# Mutations in a nanobody designed against an actinomycete thioredoxin family protein

The target was a thioredoxin family protein from Actinomycetes, possibly one domain of a longer chain, and the binder was a nanobody (VHH).

Target sequence: MTRQRRQIILLTQADCALCDHAKRVLVRVAADHPLAVEEIGLDTPAGRDLAVRHGVLFAPGVLLDGTPFGYGRLSEKKLRKALTRHAPPRTHE

Starting design: DVQLQESGGGLVQAGGSLRLSCAASGSISSFFMTGWWRQAPGKEREFVARILLGKYPKLADSVKGRFTISIDSAENTLALQMNRLKPEDTAVYYCFAYEGREYWGQGTQVTVSS

Co-folded model of the target and the binder:
């Protein structure tokens, strides 16, 4: 059974240790949960737009399925819990 | 539920062009993300292009400079203009939308011959 991939947008900036931490967390979580991860720089128009829309105050920002998950240090435990509790409805595929 | 239907696929010689369209049951410009993925036989599905928030396009490196993604607001369609096609672009092309969850079209075949 193919599960729907959950979408993660990671808003980043240069010289950002918390962004590097978040990337490592996402690699580990992706081993257990199907994720589509896109990194978007806060120095781009799209990144600034997302940060303003979702109240991301400093890097990294994380959106899960198009809604704000958090910003700053990414918690692996919190993310895994959210992926379980808010799983999208299954489809026939 | 959002319904997506692709059209515009076909057989074309290398170097040629095709324009794919994707019709949607909802307003395409209002979706969080819309785009195109493709899958060649026996291979994994591959990202091609997307538009974020109806206004920020991104293309895969393998198609940059050759493909253009756009929204036609008057027709409420997502378009993929494919120029300078290569045999390696041969695949089923799927329209994709994300608004709370993933929605996929049924796919349209693009075949590029030598």
């Amino acid at each position: 059974m193919t599960r729907q991939r959950r979408q993660i947008i990671l808003l980043t900036q240069a010289d950002c240790a918390l962004c590097d931490h978040a990337k490592r967390v996402l690699v580990r979580v992706a081993a257990d949960h199907p994720l589509a991860v896109e990194e978007i720089g806060l120095d781009t128009p799209a990144g600034r737009d997302l940060a303003v829309r979702h109240g991301v105050l400093f890097a990294p920002g994380v959106l899960l399925d198009g809604t704000p998950f958090g910003y700053g240090r990414l918690s692996e435990k919190k993310l895994r819990k959210a992926l379980t509790r808010h799983a999208p409805p299954r489809t026939h595929e | 539920d959002v319904q997506l239907q692709e059209s515009g696929g076909g057989l074309v010689q290398a170097g040629g062009s095709l324009r794919l369209s994707c019709a949607a049951s909802g307003s395409i410009s209002s979706f969080f993300m819309t785009g195109w993925w493709r899958q060649a036989p026996g291979k994994e599905r591959e990202f091609v292009a997307r538009i974020l928030l109806g206004k920020y396009p991104k293309l895969a490196d393998s198609v940059k400079g050759r493909f253009t993604i756009s929204i036609d607001s008057a027709e409420n369609t997502l378009a993929l203009q494919m120029n300078r096609l290569k045999p390696e672009d041969t695949a089923v092309y799927y329209c994709f939308a994300y608004e709370g969850r993933e929605y996929w079209g049924q796919g349209t075949q693009v075949t590029v011959s030598s």

The site on the target spanned helical residues (P45, A46, D49, L50, R53, H54), strand residues (Q7, I9, E38, I40, L63) and loop residues (Q4, R5, D65, G66). Numbering is sequential along each chain and follows no antibody scheme. All structures and binding outcomes here were computed, not measured. Each design was made from the current lead, initially the starting design, and compared with it. Mutated positions always belong to the binder.

## 1. Position 99

The first mutation was E to D at position 99, in CDR3, where E99 had no steady target contact. Following this change, the complex was predicted to be less stable. No reliable pose emerged, and the contacts did not explain why shortening this side chain mattered.

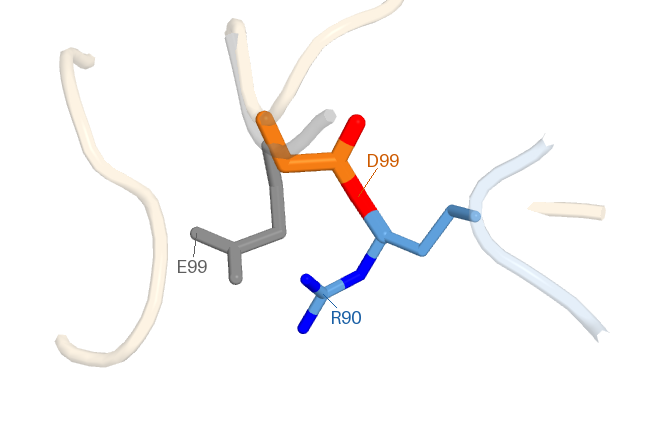
E to D at position 99 near target R90, with the old side chain gray, the new one orange and target residues blue. Throughout, dashed lines are the polar contacts of just the one model drawn; the description keeps to bonds found in a majority of the models.

## 2. Positions 57 and 58

Two CDR2 mutations were combined, P to T at position 57 and K to Y at position 58. P57 made no lasting contact, while K58 formed a salt bridge with target E38. Bearing these substitutions, the binder was predicted to bind much less strongly, and it could not be placed with confidence. Tyrosine cannot supply the charge for that bridge, although losing the proline may also have loosened the backbone.

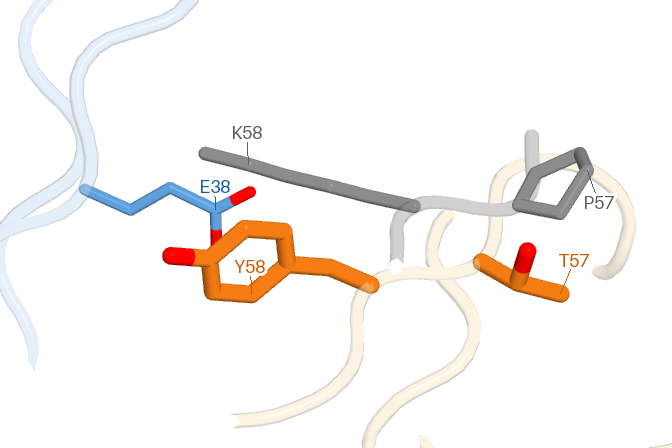
P to T at position 57 and K to Y at position 58, with target E38.

## 3. Position 53

The mutation was L to A at position 53, in CDR2, where the leucine rested against target L50 and R53. This variant was predicted to be a far weaker binder than the current lead. Its pose was uncertain. Alanine was probably too small to cover that helical surface, suggesting a need for nonpolar bulk.

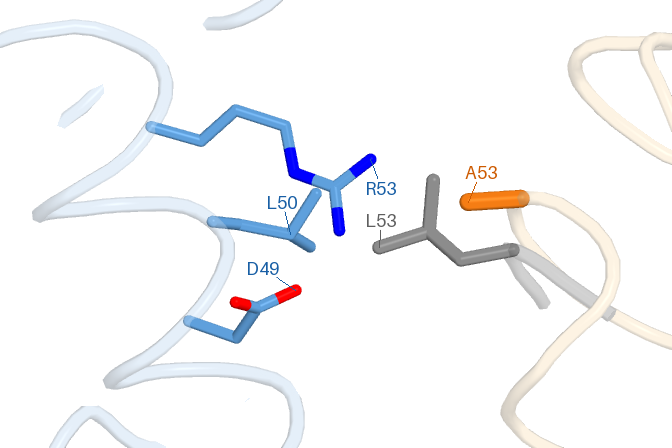
L to A at position 53, with target D49, L50 and R53.

## 4. Positions 32, 53 and 98

This design combined F to I at position 32, L to F at position 53 and Y to W at position 98. In CDR1, F32 lay against target I9, L63 and G66, while L53 met L50 and R53. In CDR3, Y98 contacted target Q7 and D65 and hydrogen-bonded to the latter. The combination was predicted to be strongly detrimental to binding, and gave no dependable pose. Three contacting side chains had changed shape together, so none could be singled out.

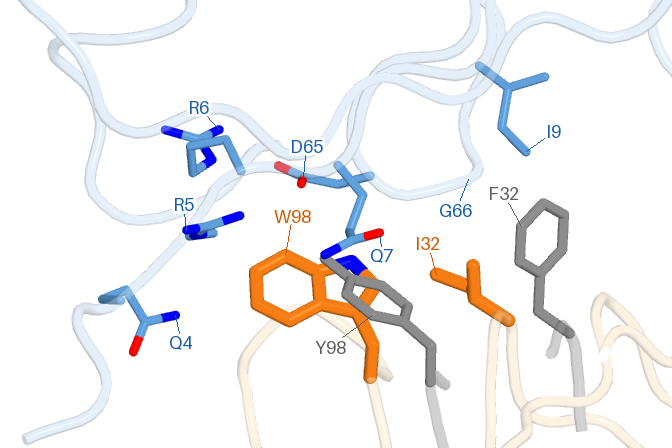
F to I at position 32 and Y to W at position 98, with target Q4 to Q7, I9, D65 and G66.

## 5. Positions 58 and 101

K to M at position 58 was paired with R to L at position 101. K58 bridged to target E38, and R101, in CDR3, only grazed target Q4. With both mutations in place, the binder was predicted to bind more loosely, with no settled pose. Methionine is long like lysine but uncharged, making the missing salt bridge a plausible cause, though not an isolated one.

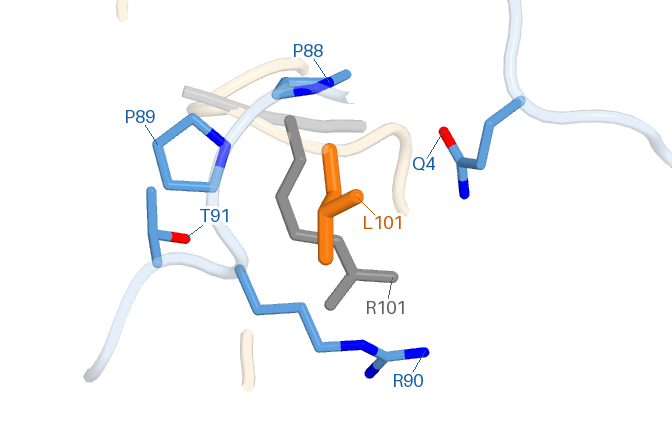
R to L at position 101, with target Q4 and P88 to T91.

## 6. Positions 57, 58 and 98

The mutations were P to T at position 57, K to E at position 58 and Y to F at position 98. P57 had no steady partner, K58 paired with target E38, and Y98 hydrogen-bonded to target D65. Following these changes, the modelled complex was far less stable, and its geometry was unresolved. Glutamate would be expected to repel E38 and phenylalanine lacks tyrosine's hydroxyl, but these effects were not separated.

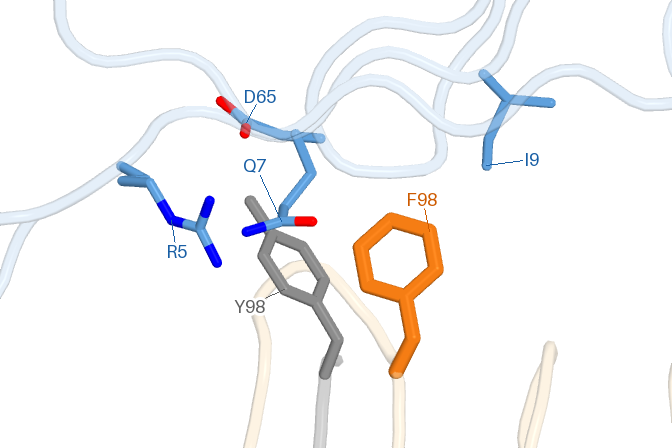
Y to F at position 98, with target R5, Q7, I9 and D65.

## 7. Positions 52, 98 and 102

This design carried L to T at position 52, Y to N at position 98 and E to M at position 102. L52, in CDR2, brushed target I9, I40, A46 and L50. In CDR3, Y98 engaged target Q7 and D65, and E102 lay against Q4 and R5. Bearing these substitutions, the binder was expected to bind much less strongly. No trustworthy pose was found. A polar threonine may have suited the nonpolar patch poorly, but the cause remained open.

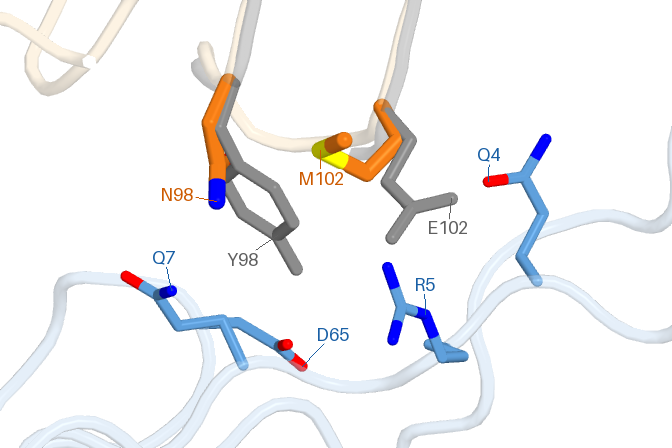
Y to N at position 98 and E to M at position 102, laid onto the earlier design's pose, with target Q4, R5, Q7 and D65.

## 8. Position 102

The single mutation was E to S at position 102, where the glutamate contacted target Q4 and R5. In predicted binding, this variant was about the same as the current lead, which was retained. S102 touched and hydrogen-bonded to Q4 but no longer reached R5. Neither the length nor the charge of glutamate appeared essential here.

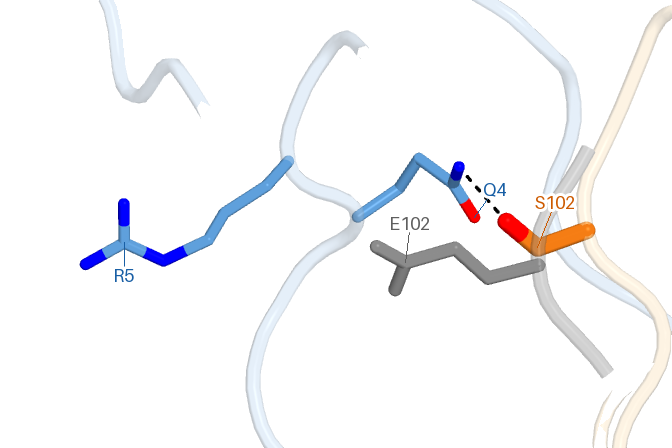
E to S at position 102, with target Q4 and R5.

## 9. Positions 30 and 58

S to R at position 30 accompanied K to S at position 58. S30, in CDR1, had no regular contact, whereas K58 bridged to target E38. The pair was predicted to be detrimental to binding, and left the pose in doubt. A short, neutral serine could not replace the salt bridge, and arginine at position 30 apparently did not compensate.

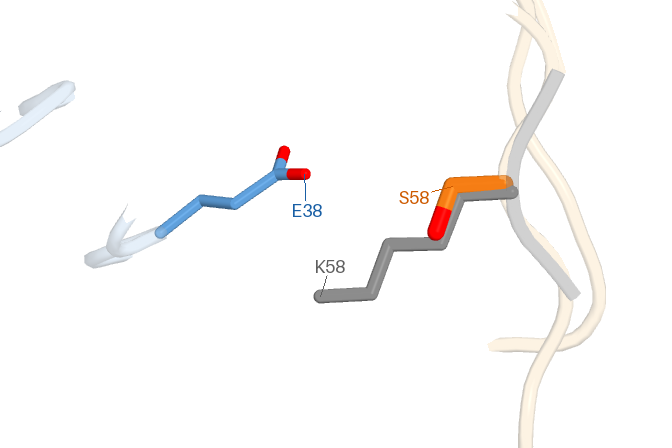
K to S at position 58, with target E38.

## 10. Positions 58 and 98

The mutations were K to L at position 58 and Y to D at position 98, replacing the partners of target E38 and of target Q7 and D65, respectively. Once these were introduced, the binder was predicted to bind more loosely. It had no well-defined placement. Either change could have hurt, since leucine removed a positive charge facing E38 and aspartate put a negative one near D65.

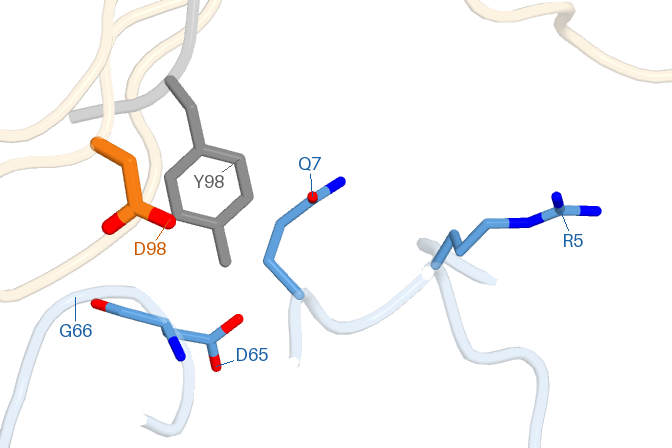
Y to D at position 98, with target R5, Q7, D65 and G66.

## 11. Positions 53 and 56

L to Y at position 53 was combined with Y to W at position 56, both in CDR2. L53 sat against target L50 and R53, while Y56 covered P45, A46 and D49 and hydrogen-bonded to D49. Following these mutations, the complex was predicted to be more stable, and this design became the current lead.

The pose shifted. Y53 kept the leucine's contacts and added hydrogen bonds to target H54 and the backbone of G66, while W56 preserved its predecessor's contacts and hydrogen bond. Tyrosine plausibly offered both bulk and a polar tip, though the broader tryptophan ring may also have contributed.

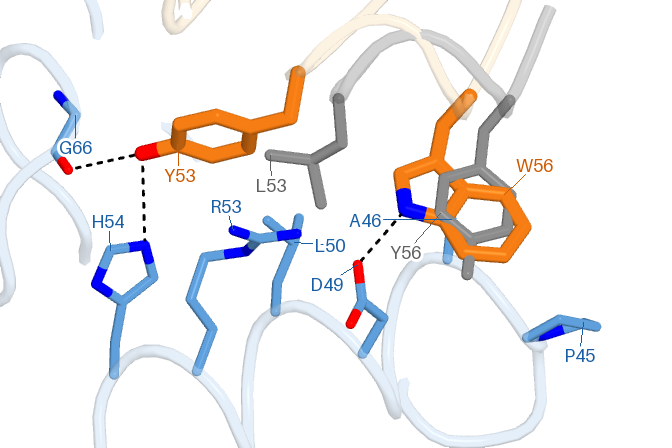
L to Y at position 53 and Y to W at position 56, with target P45, A46, D49, L50, R53, H54 and G66.

## 12. Position 98

The mutation was Y to S at position 98, where the tyrosine lay against target Q7 and D65 and hydrogen-bonded to D65. Bearing this substitution, the binder was predicted to bind more strongly, and it was carried forward. S98 made only light contact with those residues. However, binder G100 gained a backbone-to-backbone hydrogen bond with D65, and binder E102 gained a hydrogen bond to Q7. Removing the ring probably let CDR3 settle closer to the target.

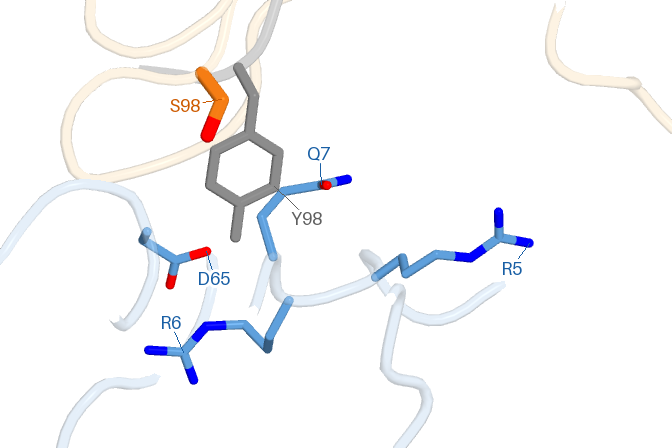
Y to S at position 98, with target R5, R6, Q7 and D65.

## 13. Positions 99 and 102

E to D at position 99 was paired with E to A at position 102. In the current lead, E99 skimmed target D65 and E102 hydrogen-bonded to target Q7. This variant was predicted to be a far weaker binder, and lacked a credible pose. Alanine could not keep the bond to Q7, but D99 was also suspect, having been unfavorable alone in design 1.

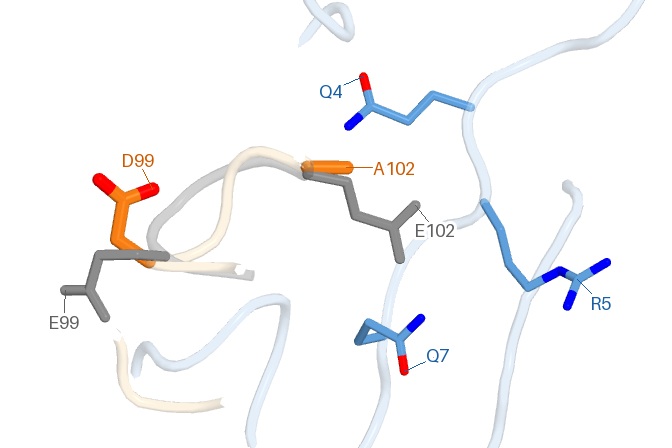
E to D at position 99 and E to A at position 102, laid onto the earlier design's pose, with target Q4, R5 and Q7.

## 14. Positions 58 and 102

This design joined K to R at position 58 with E to A at position 102. K58 bridged to target E38, and E102 hydrogen-bonded to target Q7. The pair was predicted to benefit binding and became part of the current lead.

R58 kept the salt bridge and also pressed against E38, while A102 made only glancing contact with target Q4 and R5. Binder S98 now contacted Q7 and hydrogen-bonded to D65, and framework W37 met target A36. Arginine's broad charged group may have engaged E38 more fully, although neither mutation was tested alone. That A102 was tolerated here pointed to D99 as the liability in design 13.

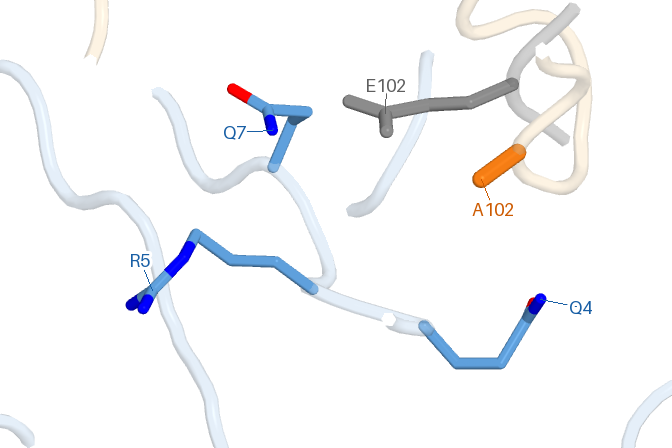
E to A at position 102, with target Q4, R5 and Q7.

## 15. Positions 34 and 99

The mutations were T to V at position 34 and E to D at position 99. T34, in CDR1, had no persistent contact, and E99 only brushed target D65. With both in place, the binder was predicted to bind far more loosely and could not be reliably positioned. D99 was again the likelier cause, perhaps through an effect on loop shape, which the contacts could not confirm.

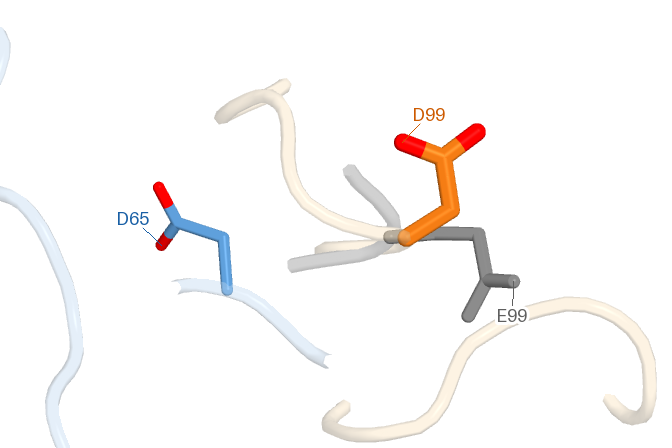
E to D at position 99, laid onto the earlier design's pose, with target D65.

## 16. Positions 31, 34 and 98

This design combined F to L at position 31, T to V at position 34 and S to N at position 98. Neither F31 nor T34, both in CDR1, touched the target steadily, while S98 contacted target Q7 and hydrogen-bonded to D65. Following these mutations, the modelled complex was more stable, and the design became the current lead.

L31 and V34 also made no steady contact. N98 kept serine's interactions and fitted more closely against D65. Its longer polar side chain may have helped, as may indirect effects of the CDR1 changes. Evidently, neither V34 nor N98 was unfavorable in every setting, despite designs 15 and 7.

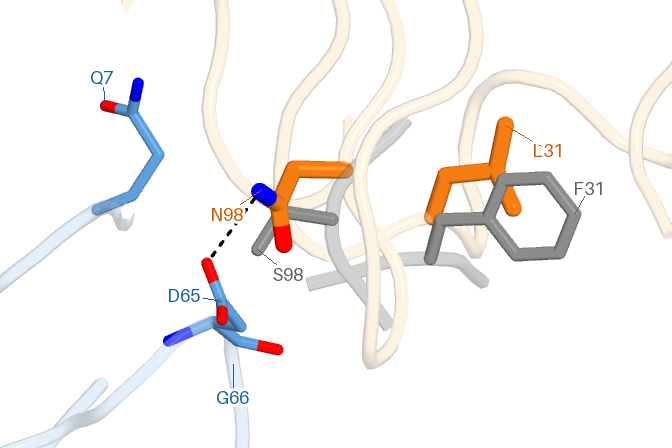
F to L at position 31 and S to N at position 98, with target Q7, D65 and G66.

## What the predictions favored

Design 16 was the best overall, with a confidently modelled interface and far better predicted binding than the start. It differed from the start by L31, V34, Y53, W56, R58, N98 and A102.

Final design: DVQLQESGGGLVQAGGSLRLSCAASGSISSLFMVGWWRQAPGKEREFVARILYGKWPRLADSVKGRFTISIDSAENTLALQMNRLKPEDTAVYYCFANEGRAYWGQGTQVTVSS

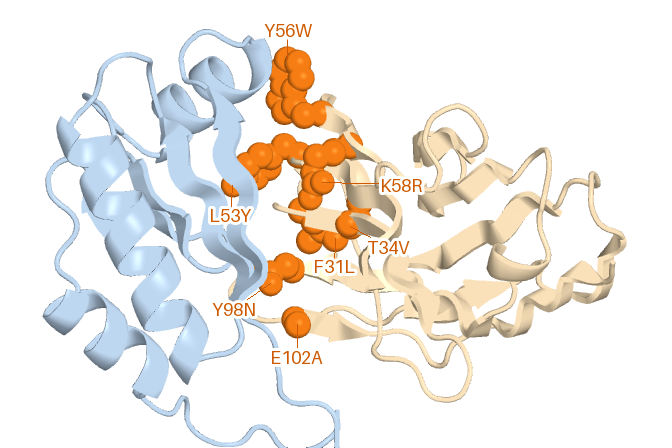
The whole final complex, with the target pale blue, the binder pale orange and side chains that differ from the start as orange spheres.

Along the target's helical surface, the predictions favored aromatic side chains able to hydrogen-bond. Binder Y53 covered L50 and R53 and bonded to H54, while binder W56 covered P45, A46 and D49 and bonded to D49. Target E38 was best served by positive charge, supplied by binder R50 and R58. Binder F32 provided a nonpolar face against target I9, D65 and G66.

Near target Q7 and D65, the predictions favored a compact, neutral polar residue at position 98, together with the backbone hydrogen bond from binder G100. Binder M33 and F96 also met target Q7, and W37 met R5, while position 102 tolerated small side chains.

The predictions argued against alanine at position 53 and aspartate at position 99. They also disfavored every design lacking a positive charge at position 58, although each of those carried other mutations.